Interviewer: An exposed leucine on a target helix sits ringed by binder side chains. What are the molecules?

The target, a bacterial HMA domain-containing protein: MQKNIYNLNNLTCEACIKLSKIKLSKIPGVHKVEIDSDGKTEVYAERIVPKEEVQEALSDTDYQVK

The starting nanobody, numbered sequentially rather than by an antibody scheme: QVQLVESGGRLVQTGGSLRLSCAASGDGFSRYFMGWFRQAPGKEREFVAAISRRGDTTYYADSVAGRFTISRDNAKNTVALQMNSLKPEDTAIYYCAAMRLGPSGDGRSYWGQGTQVTVSS

Modelled complex:
């Protein structure tokens, strides 16, 4: 199981966090997503998830994946 | 700011259907992702469904996929949740939510008051 860490600036609203977890969980191979109150995002997957795939999963938002 | 009012919750039997509606007032409805969340007694509020700003992308919790359909009408400032094949496990207060997904949001979810859905056996 691979842990991939990203930052999503200003991801703090309850509904926003819950929806973002759903969007990221649709990435192939992802098993769990954890998001803390600072927007630190941990993606647990069967593989390394490139930043570009995370950005694509959030492409309908205004977030820029760090 | 946006204000949200849900309607349509009632008692239905297992296997039944129900349509919830959410009316939005205030500025900028088309700039929000809209969603439905639900909360059963003693549990955390959980995600049910969401729809993108333009309505072209939808998201569903695994527990409701294939049974529930979210839609929006930006001309009327409304969001709807069509719920089919209802189960007792769907019993909850259903909340409409508005979300700005991006770094320039105010960090808040906007919620309606909730509407009670009860599914009897």
């Amino acid at each position: 199981m691979q842990k991939n860490i990203y930052n999503l600036n200003n991801l703090t609203c309850e509904a926003c966090i819950k929806l973002s977890k759903i969007k990221l969980s649709k990435i192939p191979g992802v098993h769990k997503v954890e998001i803390d109150s600072d927007g630190k995002t941990e993606v647990y997957a069967e593989r390394i998830v490139p930043k570009e795939e995370v950005q694509e999963a959030l492409s309908d938002t205004d977030y820029q994946v760090k | 700011q946006v204000q949200l009012v849900e309607s349509g919750g009632r008692l239905v039997q297992t296997g039944g259907s129900l349509r919830l509606s959410c009316a939005a007032s205030g500025d900028g409805f088309s700039r929000y992702f809209m969603g439905w969340f639900r909360q059963a007694p003693g549990k955390e509020r959980e995600f049910v469904a969401a729809i993108s700003r333009r309505g072209d992308t939808t998201y569903y919790a695994d527990s409701v996929a294939g049974r529930f359909t979210i839609s929006r009408d930006n001309a009327k400032n409304t969001v709807a949740l069509q719920m089919n094949s209802l189960k007792p496990e769907d019993t909850a207060i259903y909340y409409c939510a508005a979300m700005r997904l991006g770094p320039s949001g105010d960090g808040r979810s906007y919620w309606g008051q909730g509407t009670q859905v009860t599914v009897s056996s």

Designer: That leucine is the target's L19. All structures and binding effects here come from computation, not measurement. Substitutions are always in the binder, and each mutant is compared with the baseline, the best design so far.

Interviewer: In CDR3, M99 rests on target A15, C16 and L19. L101 contacts target C16, L19, T61 and Y63, and pairs backbones with D62. Does M99->E + L101->A tend to improve or spoil binding?

Designer: It tends to spoil it in the prediction, leaving no reliable pose. Adding charge and removing bulk probably both suit this nonpolar patch poorly.

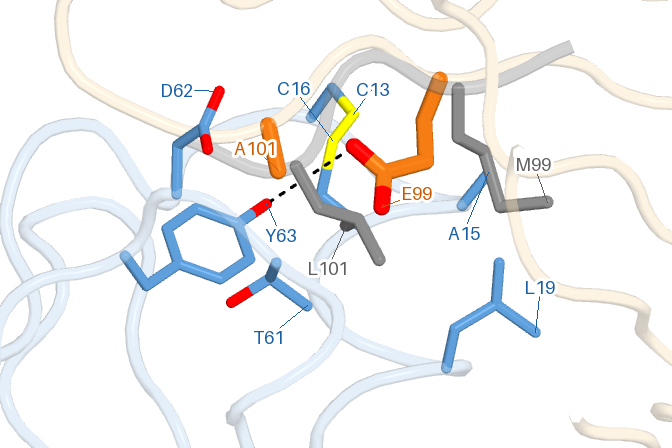
M99->E + L101->A near target C16 and L19, with old side chains gray, new ones orange and target residues blue. Here and below, any dashes link polar atoms that lie close in one sampled model; some don't hold up in repeat predictions, and the text doesn't count them.

Interviewer: R108 grazes target C13, while S109 contacts it and hydrogen-bonds to the E14 and A15 backbone. Your estimate for R108->G + S109->Y?

Designer: Weaker binding, by this estimate, with placement uncertain. Tyrosine may be too large to reach those backbone groups as serine does.

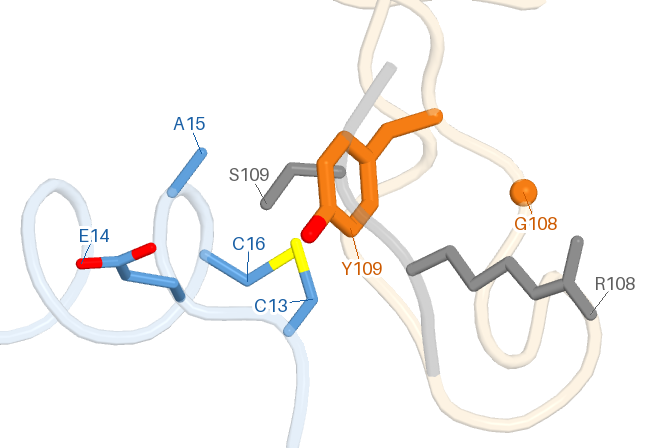
R108->G + S109->Y near target C13, E14 and A15.

Interviewer: At the same leucine and serine, which direction does L101->W + S109->L take binding?

Designer: Downward, as predicted, with no dependable pose. Tryptophan may crowd the patch, and leucine's side chain cannot hydrogen-bond.

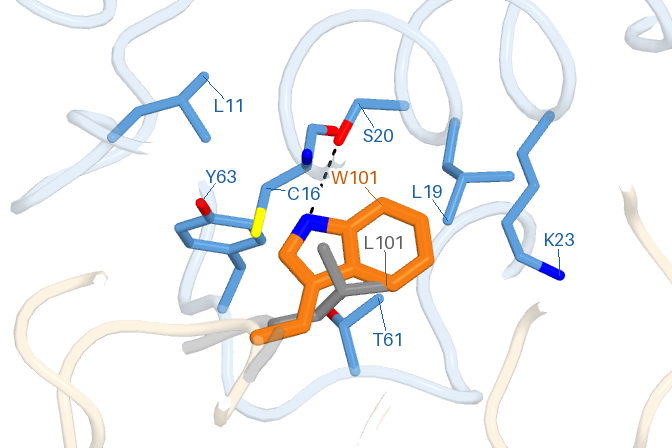
L101->W near target C16, L19 and Y63.

Interviewer: CDR2's A50 also touches target L19. Does A50->S + L101->G help or hurt?

Designer: It is predicted to hurt, and the pose is unresolved. Both substitutions plausibly reduce nonpolar cover around that leucine.

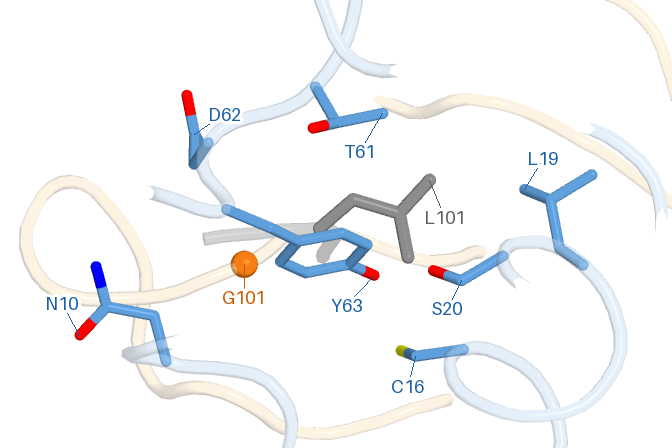
L101->G near target C16, L19 and Y63.

Interviewer: CDR1's F33 lies against target L19, D60 and T61. Does F33->L + S109->R strengthen, weaken or preserve binding?

Designer: It weakens it, by this estimate. Without a trustworthy pose, I can only suspect the lost ring or arginine's bulk.

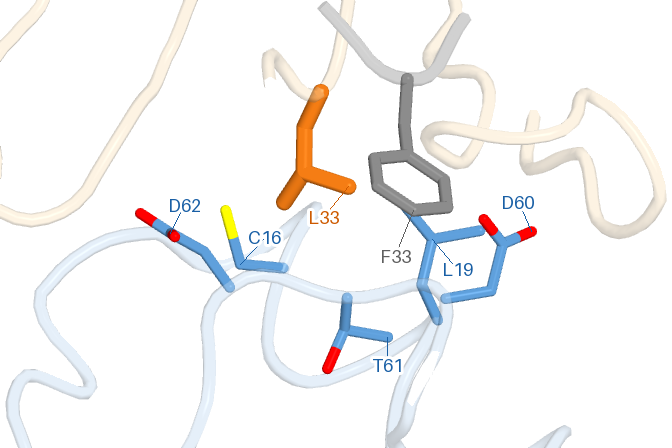
F33->L near target L19, D60 and T61.

Interviewer: G102 brushes target N9, N10, D62 and Y63. Which direction for L101->R + G102->R?

Designer: Predicted binding falls, with no settled pose. Charge at the nonpolar 101 site is a plausible cause.

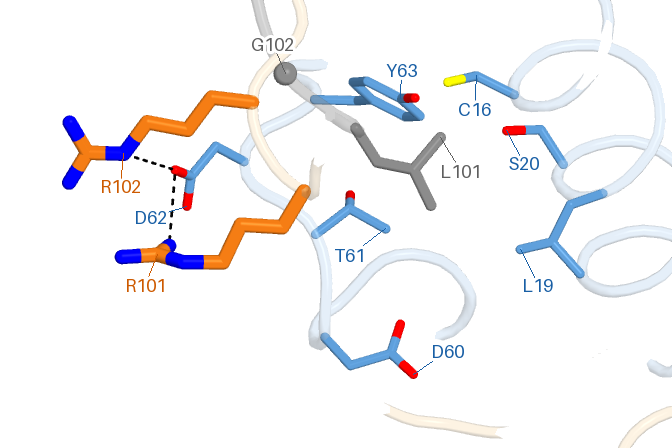
L101->R + G102->R near target L19, D62 and Y63.

Interviewer: P103 contacts target N9, D62 and Y63, with a backbone hydrogen bond to N10. Does F33->K + P103->S improve or spoil things?

Designer: It spoils predicted binding badly, and no convincing pose emerges. Lysine may poorly replace the ring's flat packing surface, though the serine could contribute.

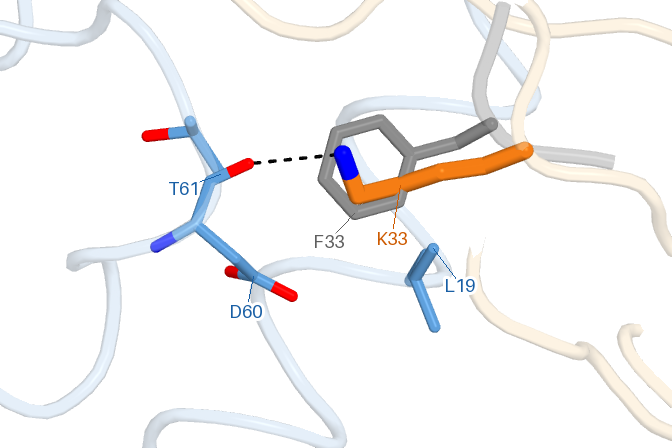
F33->K near target L19, D60 and T61.

Interviewer: CDR2's Y59 lies on target L19, I22 and K23, hydrogen-bonding to K23 and D60. Your estimate for Y59->N + P103->Y?

Designer: Much stronger, by this estimate, so this becomes the baseline. N59 keeps the target L19 contact and K23 bond, Y103 only skims target N10 and D62, and F33 leaves L19. The thinner contacts don't explain the gain; perhaps removing proline lets CDR3 settle differently.

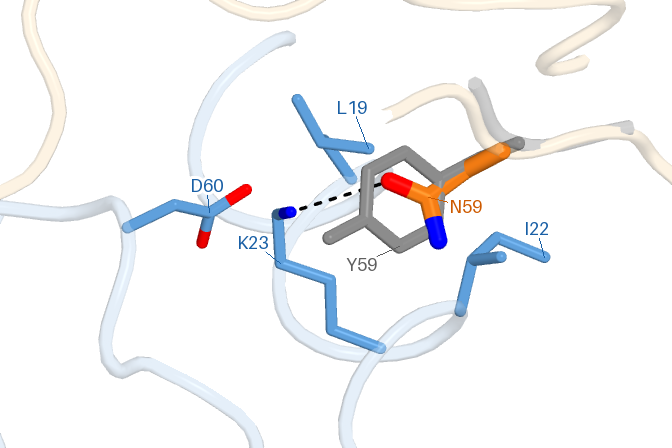
Y59->N near target L19, I22 and K23.

Interviewer: G102's backbone now bonds to target N10, and L101 keeps its contacts. Which direction for L101->I + G102->L?

Designer: Sharply downward in the prediction. I101 touches only target D62 and Y63, and L102 makes no lasting contact. Isoleucine's branching near the backbone may prevent it from fitting as leucine does.

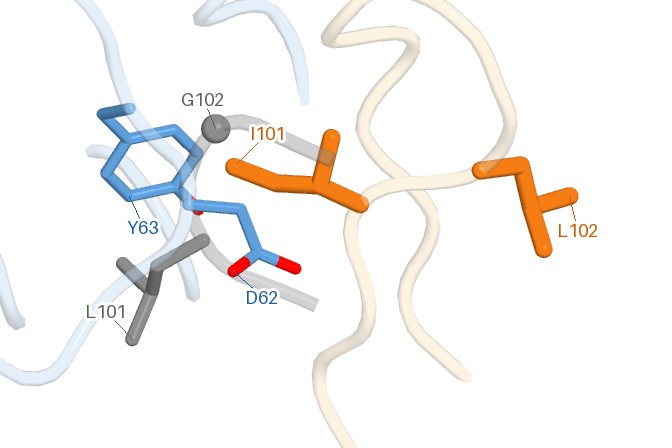
L101->I + G102->L near target D62 and Y63, with the old binder laid onto the new pose.

Interviewer: CDR1's M34 has no consistent target contact. Does M34->F + G102->Q improve or spoil binding?

Designer: It tends to spoil it, as modelled. F34 stays off the target, Q102 lacks the bond to target N10, and L101 leaves L19. Y103 gains a backbone bond to target D62 and contact with Q64, apparently without compensating.

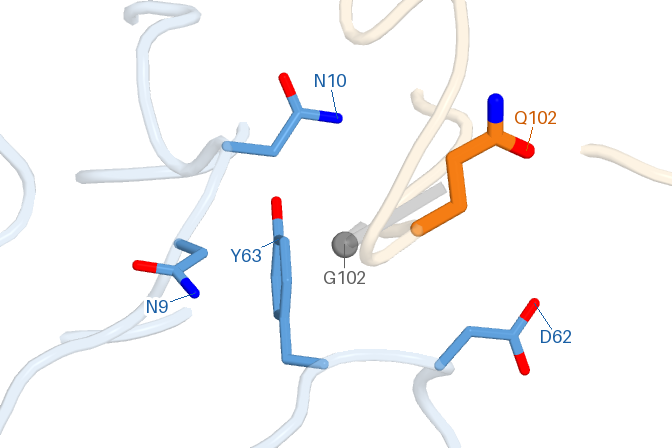
G102->Q near target N10, D62 and Y63.

Interviewer: CDR2's R53 forms a salt bridge with target D62 and bonds to D60's backbone. G107's backbone bonds to target T12. Your estimate for R53->K + G107->M?

Designer: Much weaker, by this estimate, with no credible pose. Lysine keeps the charge but lacks arginine's forked hydrogen-bonding group, and methionine may strain the loop.

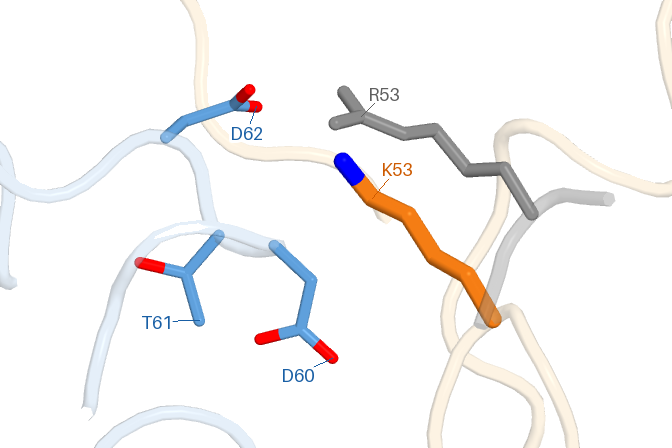
R53->K near target D60, T61 and D62.

Interviewer: R108 now makes no regular contact, while G102 holds target N10. Which direction for G102->N + R108->M?

Designer: Steeply downward in the prediction, with the pose in doubt. The known contacts offer no clear explanation.

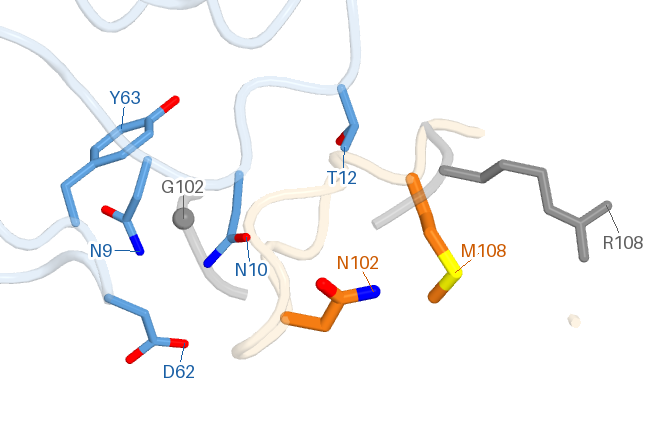
G102->N + R108->M near target N10 and D62, with the mutant laid onto the earlier design's pose.

Interviewer: In this baseline, S109 just rests on target C13, and M34 remains uninvolved. Does M34->F + S109->D help or hurt?

Designer: It is predicted to help, and both substitutions carry forward. D109 contacts target C13 and A15 and bonds to the E14 and A15 backbone, despite E14's like charge. Aspartate probably caps the helix's start, where backbone NH groups are exposed. Binder R45 and G105 gain backbone bonds to target K18 and N10, respectively. F34 makes no contact, but could matter indirectly.

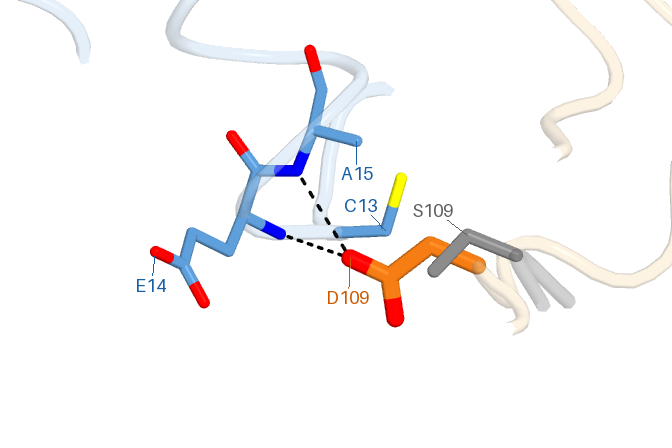
S109->D near target C13, E14 and A15.

Interviewer: N59 holds target L19 and K23, and G102 still bonds to N10. Your estimate for N59->F + G102->D?

Designer: Far weaker, by this estimate. F59 covers target L19, I22 and K23 but cannot keep the hydrogen bond. D102 retains its bond yet presses against target D62, probably causing repulsion. G107 also releases target T12.

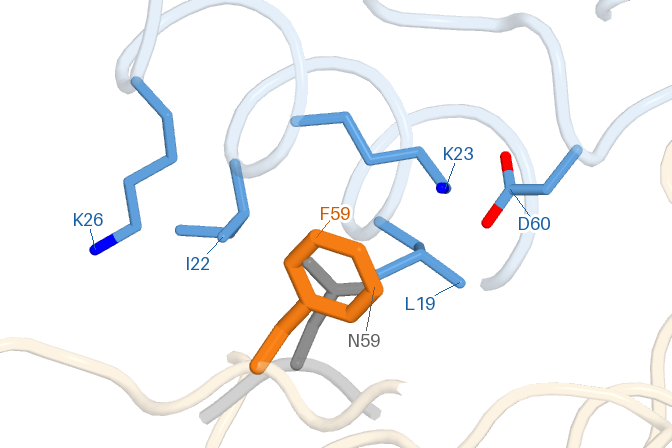
N59->F near target L19, I22 and K23.

Interviewer: Y103 now contacts target Q64 and, like G102, makes a backbone bond to N10. Which direction for G102->R + Y103->E?

Designer: Upward: predicted binding improves, giving a new baseline. R102 keeps its bond, while E103 stays on target Q64 and forms a salt bridge with K66. That pairing may outweigh the lost links from 103 to target N10, L101 to L19 and G107 to T12. Arginine is evidently tolerated at 102, which points to L101->R in the earlier double-arginine mutant.

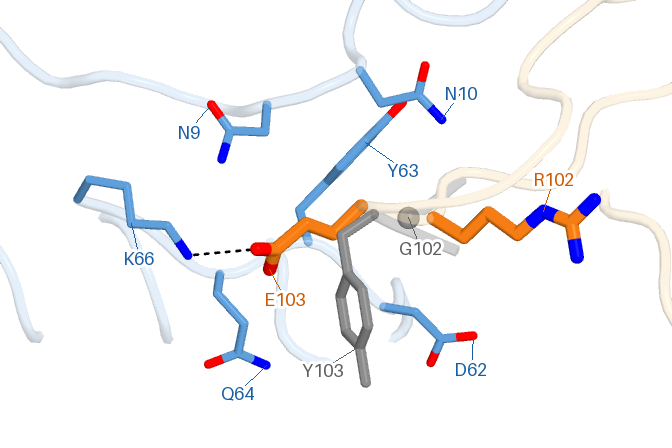
G102->R + Y103->E near target N10, Q64 and K66.

Interviewer: S104 grazes target N10, and G107 lightly touches N10, C13 and C16. Does S104->A + G107->L improve or spoil binding?

Designer: It spoils it severely, as modelled. A104 loses contact and L107 rests on target N10. The R102 bond, E103 salt bridge and F33 contact with target D60 all disappear, suggesting that bulk at 107 displaces the loop.

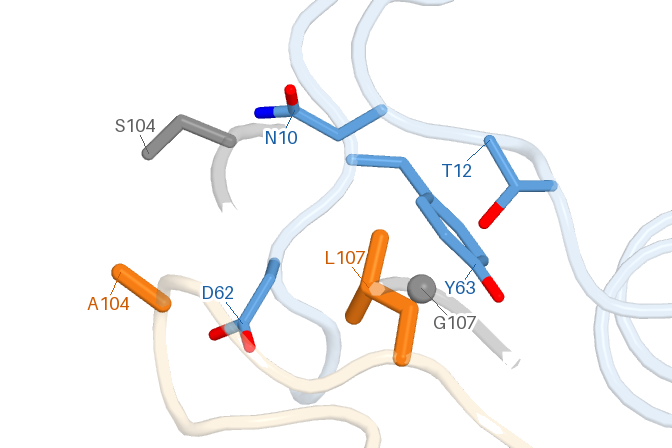
S104->A + G107->L near target N10, T12 and D62.

Interviewer: R53 still engages target D60 and D62, with S104 beside N10. Your estimate for R53->M + S104->M?

Designer: Much weaker, by this estimate, with no reliable placement. Methionine cannot reproduce arginine's polar bonds, the likeliest cause.

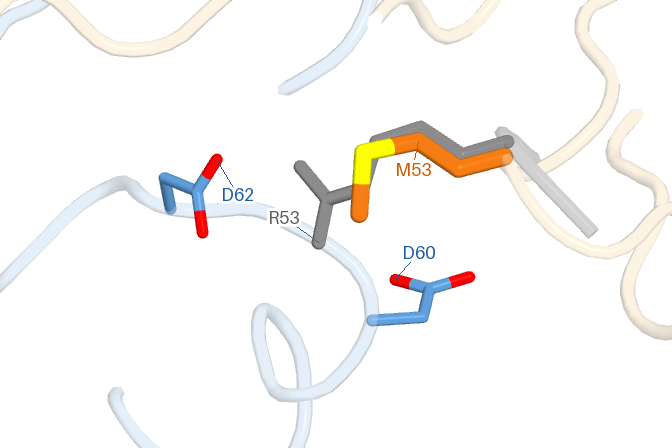
R53->M near target D60 and D62.

Interviewer: Which design comes out best overall?

Designer: The one carrying M34->F + Y59->N + G102->R + P103->E + S109->D. Its predicted binding is far better than the start's, and its modelled interface is confident.

Its sequence: QVQLVESGGRLVQTGGSLRLSCAASGDGFSRYFFGWFRQAPGKEREFVAAISRRGDTTNYADSVAGRFTISRDNAKNTVALQMNSLKPEDTAIYYCAAMRLRESGDGRDYWGQGTQVTVSS

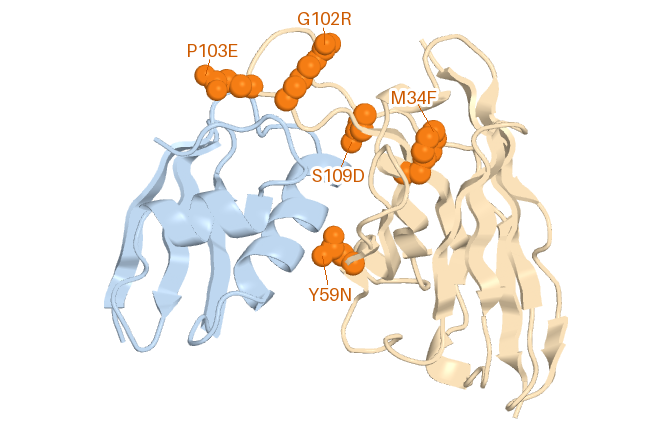
The final complex, with the target pale blue, the binder pale orange and side chains that differ from the start as orange spheres.

Interviewer: What does this target want from a binder?

Designer: The predictions favor nonpolar cover over target A15, C16, L19 and I22, supplied by M99, L101, A50 and framework F37, F47 and W111, with F33 on target D60 and T61. Around that, they favor matched polar partners: R53 for target D62, N59 for K23, E103 for K66, and a short hydrogen-bond acceptor, D109, at the helix's start. In the framework, R45 pairs with target E14, and the binder's own D62 with target K26.

They disfavor replacing L101 or R53, charge at 33 or 99, bulk at 107 or 109, and an acid at 102 beside target D62. Since every mutant pairs its substitutions, each single-position preference remains an inference.